# Designing a minibinder against chloroplastic GCN5-related N-acetyltransferase 10

The target is GCN5-related N-acetyltransferase 10, chloroplastic, from Brassicales.

Target sequence, possibly one domain of the protein: MGHLPQSLYSAAGPKFPYPGSSGLGVDQRKLTWSRFPVFLRCASTESLTSLTQNNAAEIELKYLVSQHGWDVRRLNRDDEDEIRRVSLVQAEAFHIPLALFDDFFFMFFQAEVLSALLYKLKNSPPDRYACLVAEQTSETETLSSSSVVGVVDVTAQTESSVLRYFPGVEEYLYVSGLAVSKSQRRKKMASTLLKACDVLCYLWGFKLLALRAYEDDAAARNLYSNAGYSVVETDPLWTSTWIGRKRRVLMSKRFS

Starting minibinder: MPFFFFNDDDIEEMKKFRKRFMKLAKVILKKFADGNGDTELLKAIISKRYEQLLEQYFFLNPRS

This is the structural model for those sequences.
């Protein structure tokens, strides 16, 4: 889990520019909120009847969940600073610090996380991928784009490694990259992000959420269990001893 | 049998990731290798780090 100390690195730029930075300016504005399906922007039948049609074009659902002092919404794909902030929050959470050359490896890892995020934002249909971000509710007057303090990715998937446990299910939503800024380590924030995944699962018409956690990460496993996820399968023991990979548990949450 | 056998697209992404990482590895080796003993330890550190970063990258970005 991400608990890296936020040491003050030198302001020198990374030695490896991220490969997607030159693509940020190309057609990203065409991939904004106007490409979201109407059902994501209009969540109720009361909204359909209350649409005077005169003002319907300006109605937009910003927050999926507002609970416990946390607001969760989709990442603003036109906000370059927010995208970079998300990549930092995730990289800090999943980086394993090392005594030697850690700054080089962290800068490389963050650049890779950023590049992958940019790729997913550019190439995923808006009803099959979302990057969800959490921010504090009552600080809306601040103009800082660094207000994002929590992140989670949600992706529609059809992998047989999951589907083999769920006969009759053809696709599911996969939850990954759950990360909380080290300065905002609140259990309520993480649970609110997971609740937003539930909302998205409903809005997109899926019946199954799935995720993986490292077997030895008791805090993450307790968080997911308290959010209604159950263990489905644990990686074989030889995964960690024979090939050097950390063992994971597959967990799922079903809706019906 | 390892569940991380990858399809052709995953293999291509692994190759690209390795290529980008090897650029970093060359920089570290050029700046800090100063002898055959220190060079082998440095290579071992870099190799272990590669495996850790690759695992975390695919953990964050499944199916990429």
């Amino acid at each position: 889990m991400g608990h890296l100390p936020q040491s003050l690195y030198s302001a020198a730029g990374p030695k490896f520019p991220y490969p997607g930075s030159s693509g940020l300016g190309v057609d990203q504005r065409k991939l904004t909120w106007s490409r979201f399906p109407v059902f994501l922007r209009c969540a109720s039948t009361e909204s359909l009847t209350s649409l005077t049609q005169n003002n319907a074009a300006e109605i937009e659902l910003k927050y999926l969940v507002s609970q416990h002092g946390w607001d969760v919404r989709r990442l603003n794909r036109d906000d370059e600073d927010e995208i970079r902030r998300v990549s930092l929050v995730q990289a800090e959470a999943f980086h394993i610090p090392l005594a030697l050359f850690d700054d080089f490896f962290f800068m490389f890892f963050q650049a890779e996380v950023l590049s992958a995020l940019l790729y997913k934002l550019k190439n995923s249909p808006p009803d099959r991928y979302a990057c969800l971000v959490a921010e504090q509710t009552s600080e809306t007057e601040t103009l800082s784009s660094s207000s994002v303090v929590g992140v989670v990715d949600v992706t529609a998937q059809t992998e047989s490694s999951v589907l083999r446990y769920f006969p009759g299910v053809e696709e599911y939503l996969y939850v990954s990259g759950l990360a909380v800024s080290k300065s905002q380590r609140r259990k309520k924030m993480a649970s609110t992000l997971l609740k937003a995944c539930d909302v998205l699962c409903y809005l997109w018409g899926f019946k199954l959420l799935a995720l993986r956690a490292y077997e030895d990460d008791a805090a993450a496993r307790n968080l997911y269990s308290n959010a209604g996820y159950s263990v489905v399968e644990t990686d074989p023991l030889w995964t960690s001893t024979w090939i050097g990979r950390k063992r994971r548990v597959l967990m799922s949450k079903r809706f019906s | 049998m390892p569940f991380f056998f990858f399809n052709d697209d995953d293999i291509e992404e692994m190759k690209k990731f390795r290529k980008r990482f090897m650029k970093l590895a060359k920089v570290i080796l050029k700046k800090f290798a100063d002898g055959n003993g220190d060079t082998e330890l440095l290579k071992a550190i870099i190799s272990k780090r590669y495996e850790q970063l690759l695992e975390q990258y695919f953990f964050l970005n499944p199916r990429s």

Nothing here was measured: all structures and effects on binding are a model's predictions.

## Round 1: positions 57 and 59

Two edits go into the binder's second helix: Y to M at position 57 and F to I at position 59. The design ranks higher and becomes the baseline.

Y57 lay against the target's E112 and A116, whereas M57 keeps E112 and reaches the hydrophobic F109 and V113. I59 retains the target's F94 and Y214 but gives up R212 and R248. The binder shifts, and its Q52 meets the target's I96. Slimmer nonpolar side chains may let the helix seat better, though neither edit can be credited alone.

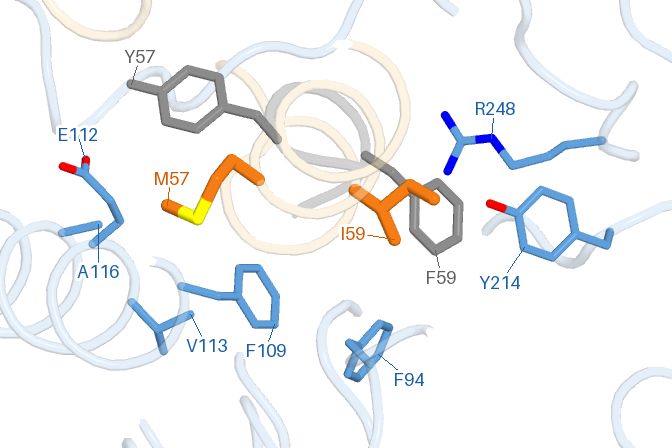
Y to M at position 57 and F to I at position 59, with old side chains gray, new ones orange, and target residues including F94, F109, V113 and Y214 blue. Throughout, dashed lines are the polar contacts of just the one model drawn; the text goes by what most predictions agree on, which may be fewer bonds.

## Round 2: position 59

The edit is I to H at position 59. The modelled interaction gets much weaker, and the baseline keeps I59.

Isoleucine touched both F94 and Y214 on the target, but histidine holds only Y214. As the binder moves, its I28, M57 and L60 lose the target's F101, V113 and F109, respectively. A polar ring is probably a poor match for this aromatic patch.

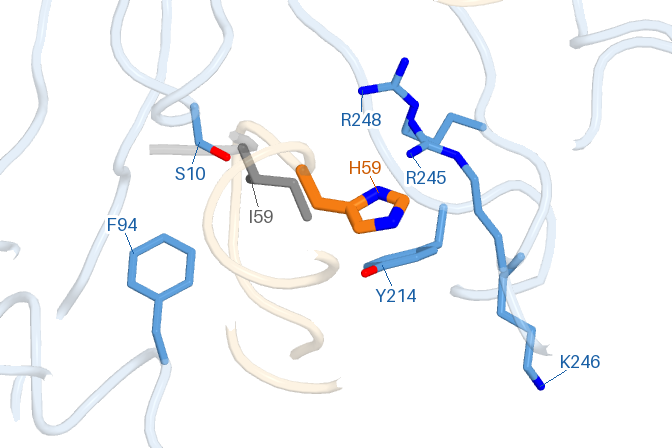
I to H at position 59, with the target's F94, Y214, R245 and R248.

## Round 3: position 49

Changing R to A at position 49, in the second helix, is predicted to be advantageous. The edit joins the baseline.

R49 hydrogen-bonded to the backbone of the target's I96 and leaned on L98 and F105. Alanine keeps both nonpolar contacts. In the adjusted pose, the binder's Q52 takes over the bond to I96 and touches L98, while its I45 reaches the target's L100. Removing a long, charged side chain plausibly lets the helix settle against this greasy loop.

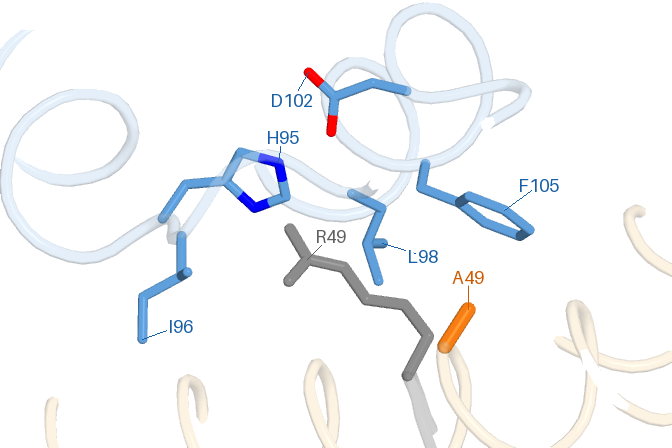
R to A at position 49, with the target's I96, L98, D102 and F105.

## Round 4: position 32

With F to Y at position 32, in the first helix, the design ranks about level with the baseline, which stays as it is.

F32 rested on the target's F101 and F104, and tyrosine keeps only F101. The retained aromatic ring seems sufficient, with no evident benefit from the hydroxyl.

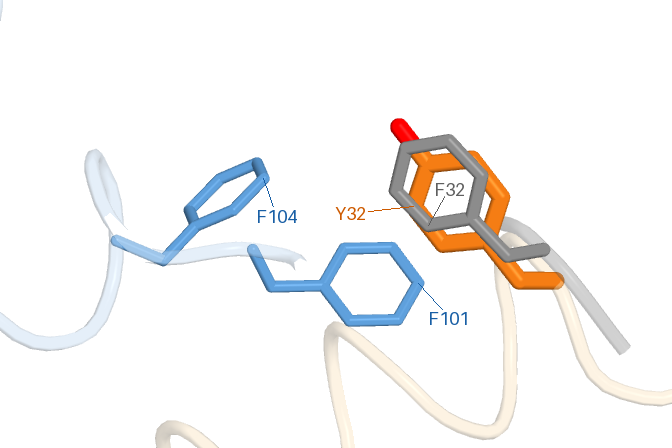
F to Y at position 32, with the target's F101 and F104.

## Round 5: position 64

At the binder's C-terminus, S to N at position 64 is predicted to be tolerated. The baseline retains serine.

S64 hydrogen-bonded to the target's E159, while asparagine only grazes Q157 and E159. That bond appears to be worth little, as is common at a flexible chain end.

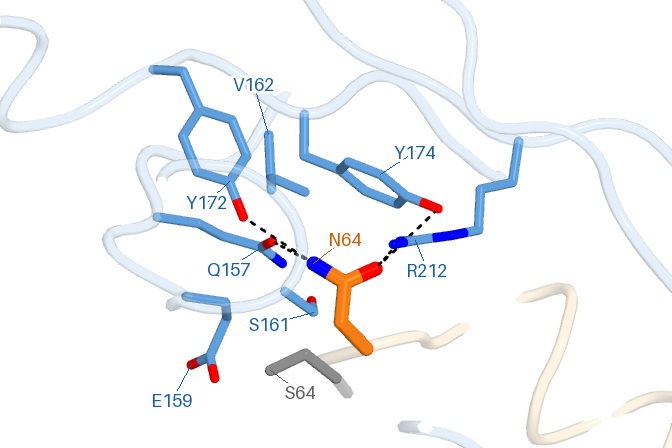
S to N at position 64, with the target's Q157, E159 and Y174.

## Round 6: positions 12 and 56

This round combines E to S at position 12, in the first helix, with Q to D at position 56, in the second. The pair is predicted to be severely damaging and is dropped.

The variant has no reliable docked structure, so its contacts cannot be read. In the baseline, E12 has no steady partner, while Q56 sits against the target's F94, H95 and F109 and hydrogen-bonds to H95 and the I96 backbone. Aspartate is the likelier culprit, being shorter and less suited to a helix, but the edits are not separated.

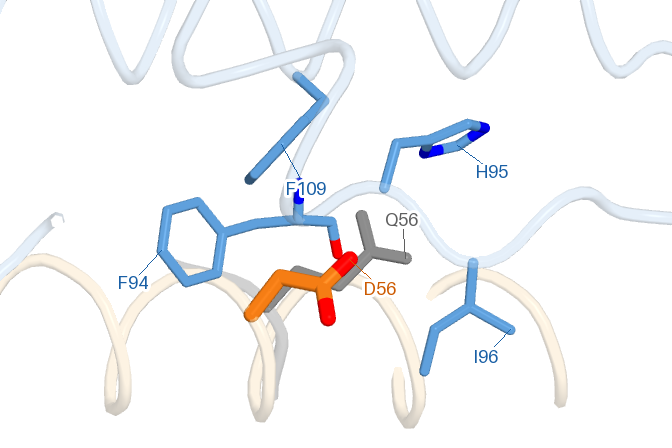
Q to D at position 56, with the target's F94, H95, I96 and F109.

## Round 7: positions 42 and 61

The binder receives L to Q at position 42, in the second helix, and N to F at position 61, in the tail. Its rank is essentially unchanged, and neither edit is kept.

Q42 touches the target's F101, as leucine did. F61 trades a hydrogen bond to the target's K120 for nonpolar contact with V113, A116, L117 and K120. Meanwhile, the binder's Q56 loses its bonds to H95 and I96, so gains and losses may cancel.

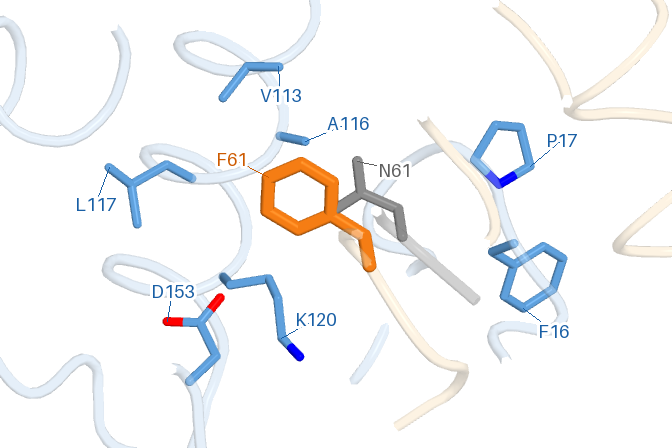
N to F at position 61, with the target's V113, A116, L117 and K120.

## Round 8: position 60

Trimming L to A at position 60, at the end of the second helix, leaves the modelled interaction about as strong. Leucine stays in the baseline.

L60 contacted the target's Q90, F94 and V113, whereas alanine meets F94 and Y214. The binder's I59 moves off F94 toward the target's R245 and forms a backbone hydrogen bond to R248. This rearrangement may compensate for the lost bulk.

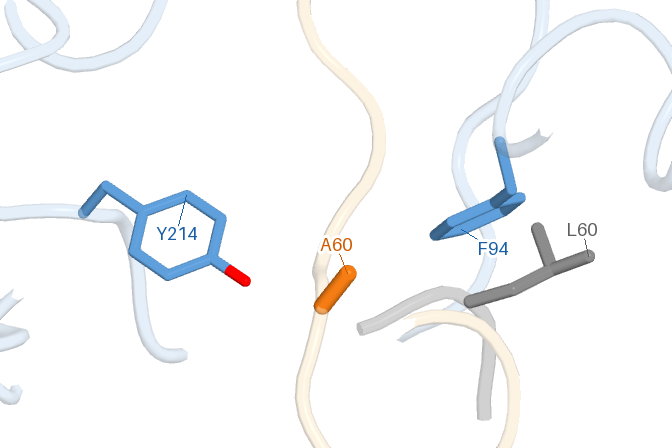
L to A at position 60, with the target's F94 and Y214 and the old binder overlaid on the new pose.

## Round 9: position 13

The edit E to V at position 13, in the first helix, is predicted to be neutral and is not adopted.

Neither side chain has a lasting contact with the target, which probably explains why removing the charge matters so little.

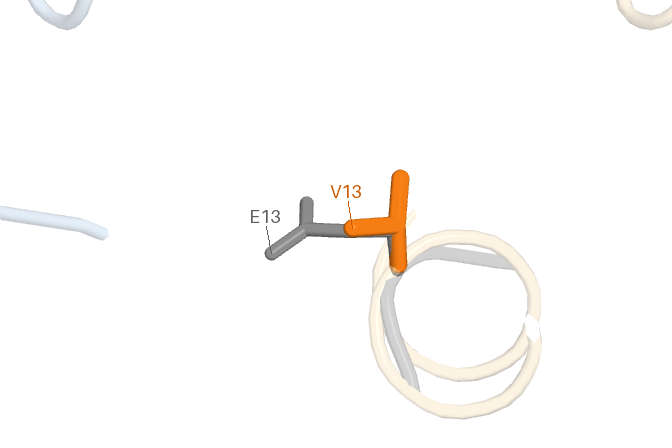
E to V at position 13, with the old binder overlaid on the new pose and no target residue close enough to draw.

## Round 10: positions 4 and 59

Here F to G at position 4 accompanies I to M at position 59. The design ranks much like the baseline and does not replace it.

Position 4, in the binder's N-terminal loop, has no steady partner either way. M59 preserves the contacts with the target's F94 and Y214 and adds R248. Unlike histidine, methionine is nonpolar, which may be what this site needs.

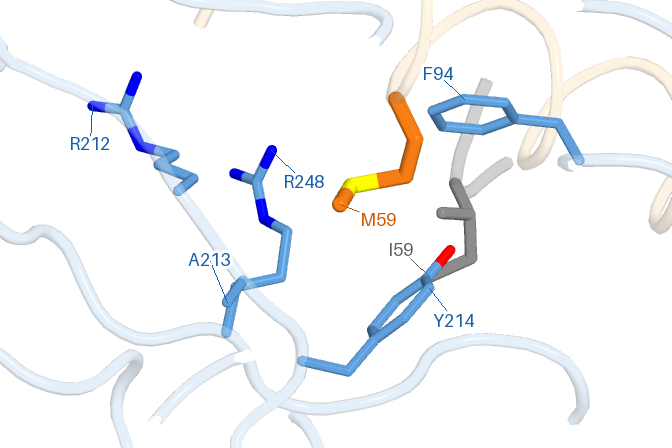
I to M at position 59, with the target's F94, Y214 and R248.

## Round 11: positions 32 and 61

Together, F to Y at position 32 and N to Q at position 61 are predicted to be tolerated. The baseline is unchanged.

This time Y32 touches both F101 and F104 on the target. Q61 keeps the hydrogen bond to the target's K120 and also reaches A116. Both edits largely conserve the original chemistry, consistent with the flat result.

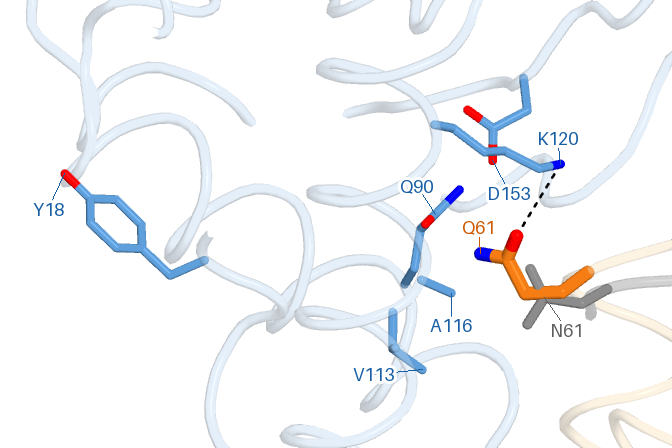
N to Q at position 61, with the target's A116 and K120.

## Round 12: positions 46 and 61

The edits are I to A at position 46, in the second helix, and N to K at position 61. The design ranks far lower and is discarded.

I46 only brushed the target's F105, and alanine has no steady contact. K61 loses the bond to the target's K120 and merely skims Y174. The first helix also slips: the binder's R20 leaves F108, and its L24 leaves F104 and F105. Lysine may be repelled by K120, or I46 may brace the binder's helices, and this round cannot distinguish the two.

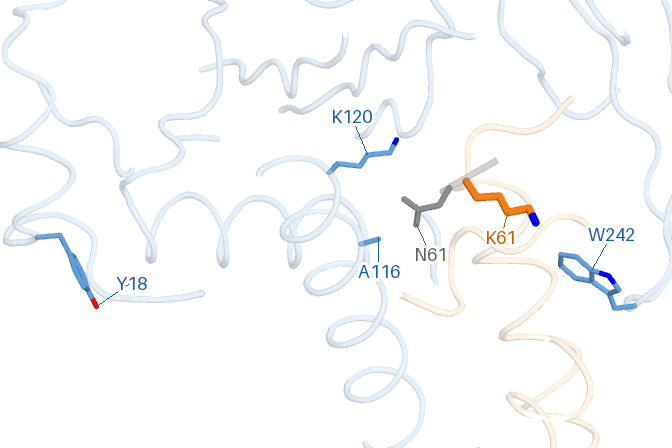
N to K at position 61, with the target's Y18, A116, K120 and W242.

## Round 13: positions 24 and 32

The first helix takes L to Y at position 24 and F to Y at position 32. Modelled binding holds about steady, and neither edit is carried forward.

L24 nestled among the target's F104, F105 and F108. Tyrosine gives up F105 but hydrogen-bonds to the F104 backbone, while Y32 keeps F101 and loses F104. The patch appears able to accommodate a larger ring without rewarding it.

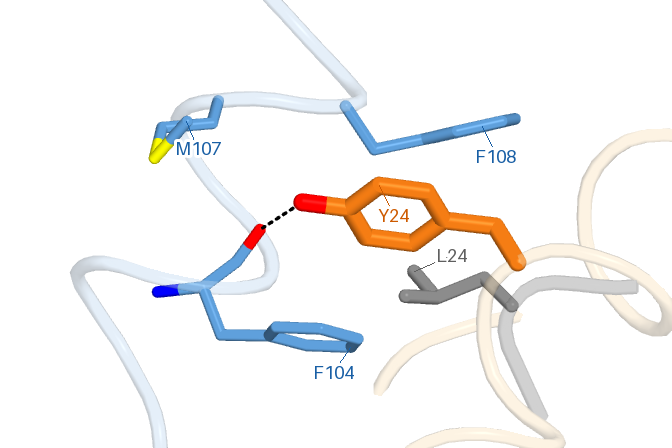
L to Y at position 24, with the target's F104, M107 and F108 and the old binder overlaid on the new pose.

## Round 14: positions 2 and 32

Pairing P to N at position 2 with F to Y at position 32 makes no clear difference in rank, so the baseline stands.

Neither residue at position 2 engages the target steadily, and Y32 again holds only the target's F101. The binder's R63 gains a salt bridge to the target's E159 as its S64 loses the hydrogen bond there, possibly an even exchange.

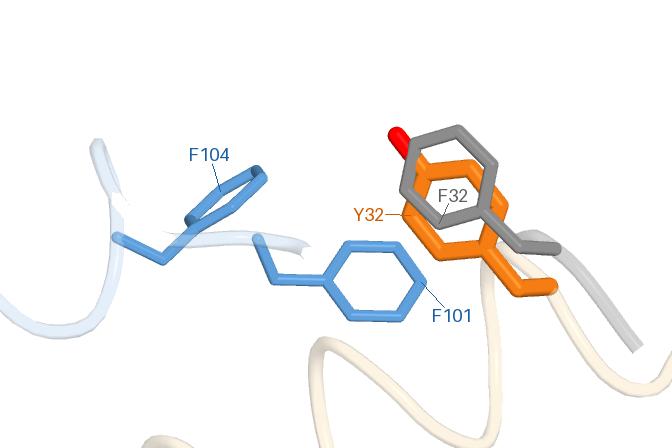
F to Y at position 32, with the target's F101 and F104.

## Round 15: position 56

The edit Q to E at position 56 is predicted to be tolerated, and the baseline keeps glutamine.

Glutamate retains the contacts with the target's F94, H95 and F109, along with the hydrogen bonds to H95 and the I96 backbone. A negative charge is therefore acceptable in the model. If aspartate caused the drop in round 6, its shorter reach is a more plausible reason than its charge.

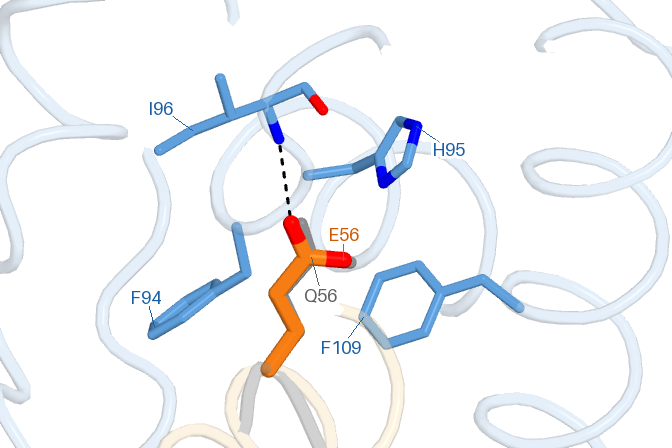
Q to E at position 56, with the target's F94, H95, I96 and F109 and the old binder overlaid on the new pose.

## Round 16: positions 6 and 57

With F to L at position 6 and M to F at position 57, the modelled interaction is neither clearly stronger nor weaker. Both edits are set aside.

The binder's F6 hardly reached the target's I243, and leucine has no steady partner. F57 swaps the target's F109 for A116 and keeps E112, resembling the original tyrosine. A ring seems acceptable here, so the gain in round 1 need not reflect the removal of one.

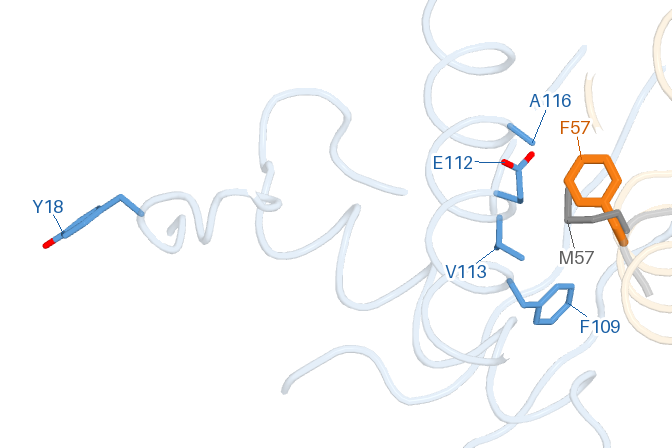
M to F at position 57, with the target's F109, E112, V113 and A116.

## Round 17: position 61

After N to L at position 61, the design ranks about the same. Asparagine remains in the baseline.

Leucine cannot hydrogen-bond to the target's K120 and makes only faint contact with it and A116. That bond looks dispensable, so its loss alone is unlikely to explain round 12.

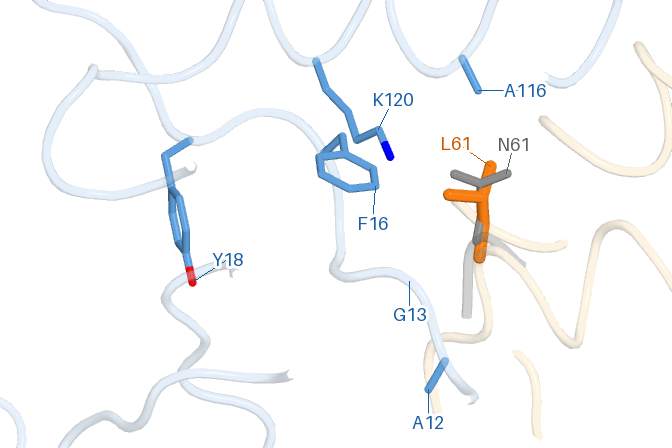
N to L at position 61, with the target's Y18, A116 and K120.

## Round 18: position 63

Changing R to K at position 63, in the tail, is predicted to be neutral and leaves the baseline in place.

R63 had no steady partner. Lysine lies against the target's E159, while the binder's S64 loses its hydrogen bond to that residue. The tail seems to have several roughly equivalent arrangements.

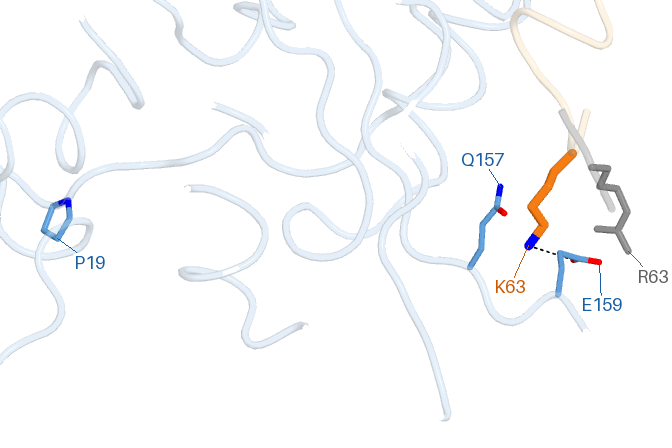
R to K at position 63, with the target's P19, Q157 and E159.

## The overall best design

The best design is the baseline from round 3, carrying R to A at position 49, Y to M at position 57 and F to I at position 59. It ranks far higher than the starting design, and its interface is predicted with confidence.

Final sequence: MPFFFFNDDDIEEMKKFRKRFMKLAKVILKKFADGNGDTELLKAIISKAYEQLLEQMFILNPRS

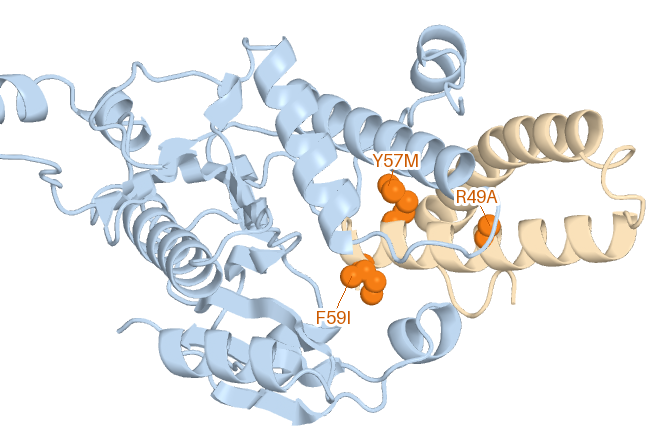
The whole final complex, with the target pale blue, the binder pale orange and the side chains that differ from the start as orange spheres.

## What this target wants from a binder

The predictions favor broad hydrophobic coverage of the target's F101, F104, F105, F108 and F109. The binder supplies it through F17, F21, L24, I28, F32, L42, L53 and M57, with tyrosine tolerated at positions 24 and 32. Salt bridges border this surface, linking the binder's R20 to the target's E112 and its E51 and E55 to R245, though no round tests them.

Along the second helix, the model prefers small alanine to arginine at position 49, beside the target's L98 and F105. It favors glutamine or glutamate at position 56, long enough to bond with the target's H95 and I96, and nonpolar isoleucine or methionine at position 59, against F94 and Y214. Position 60 tolerates alanine, and tail positions 61, 63 and 64 accept several substitutions without a predicted gain.

The predictions argue most directly against histidine at position 59. They also disfavor D56 combined with S12, and A46 combined with K61, although the responsible edit in each pair remains uncertain.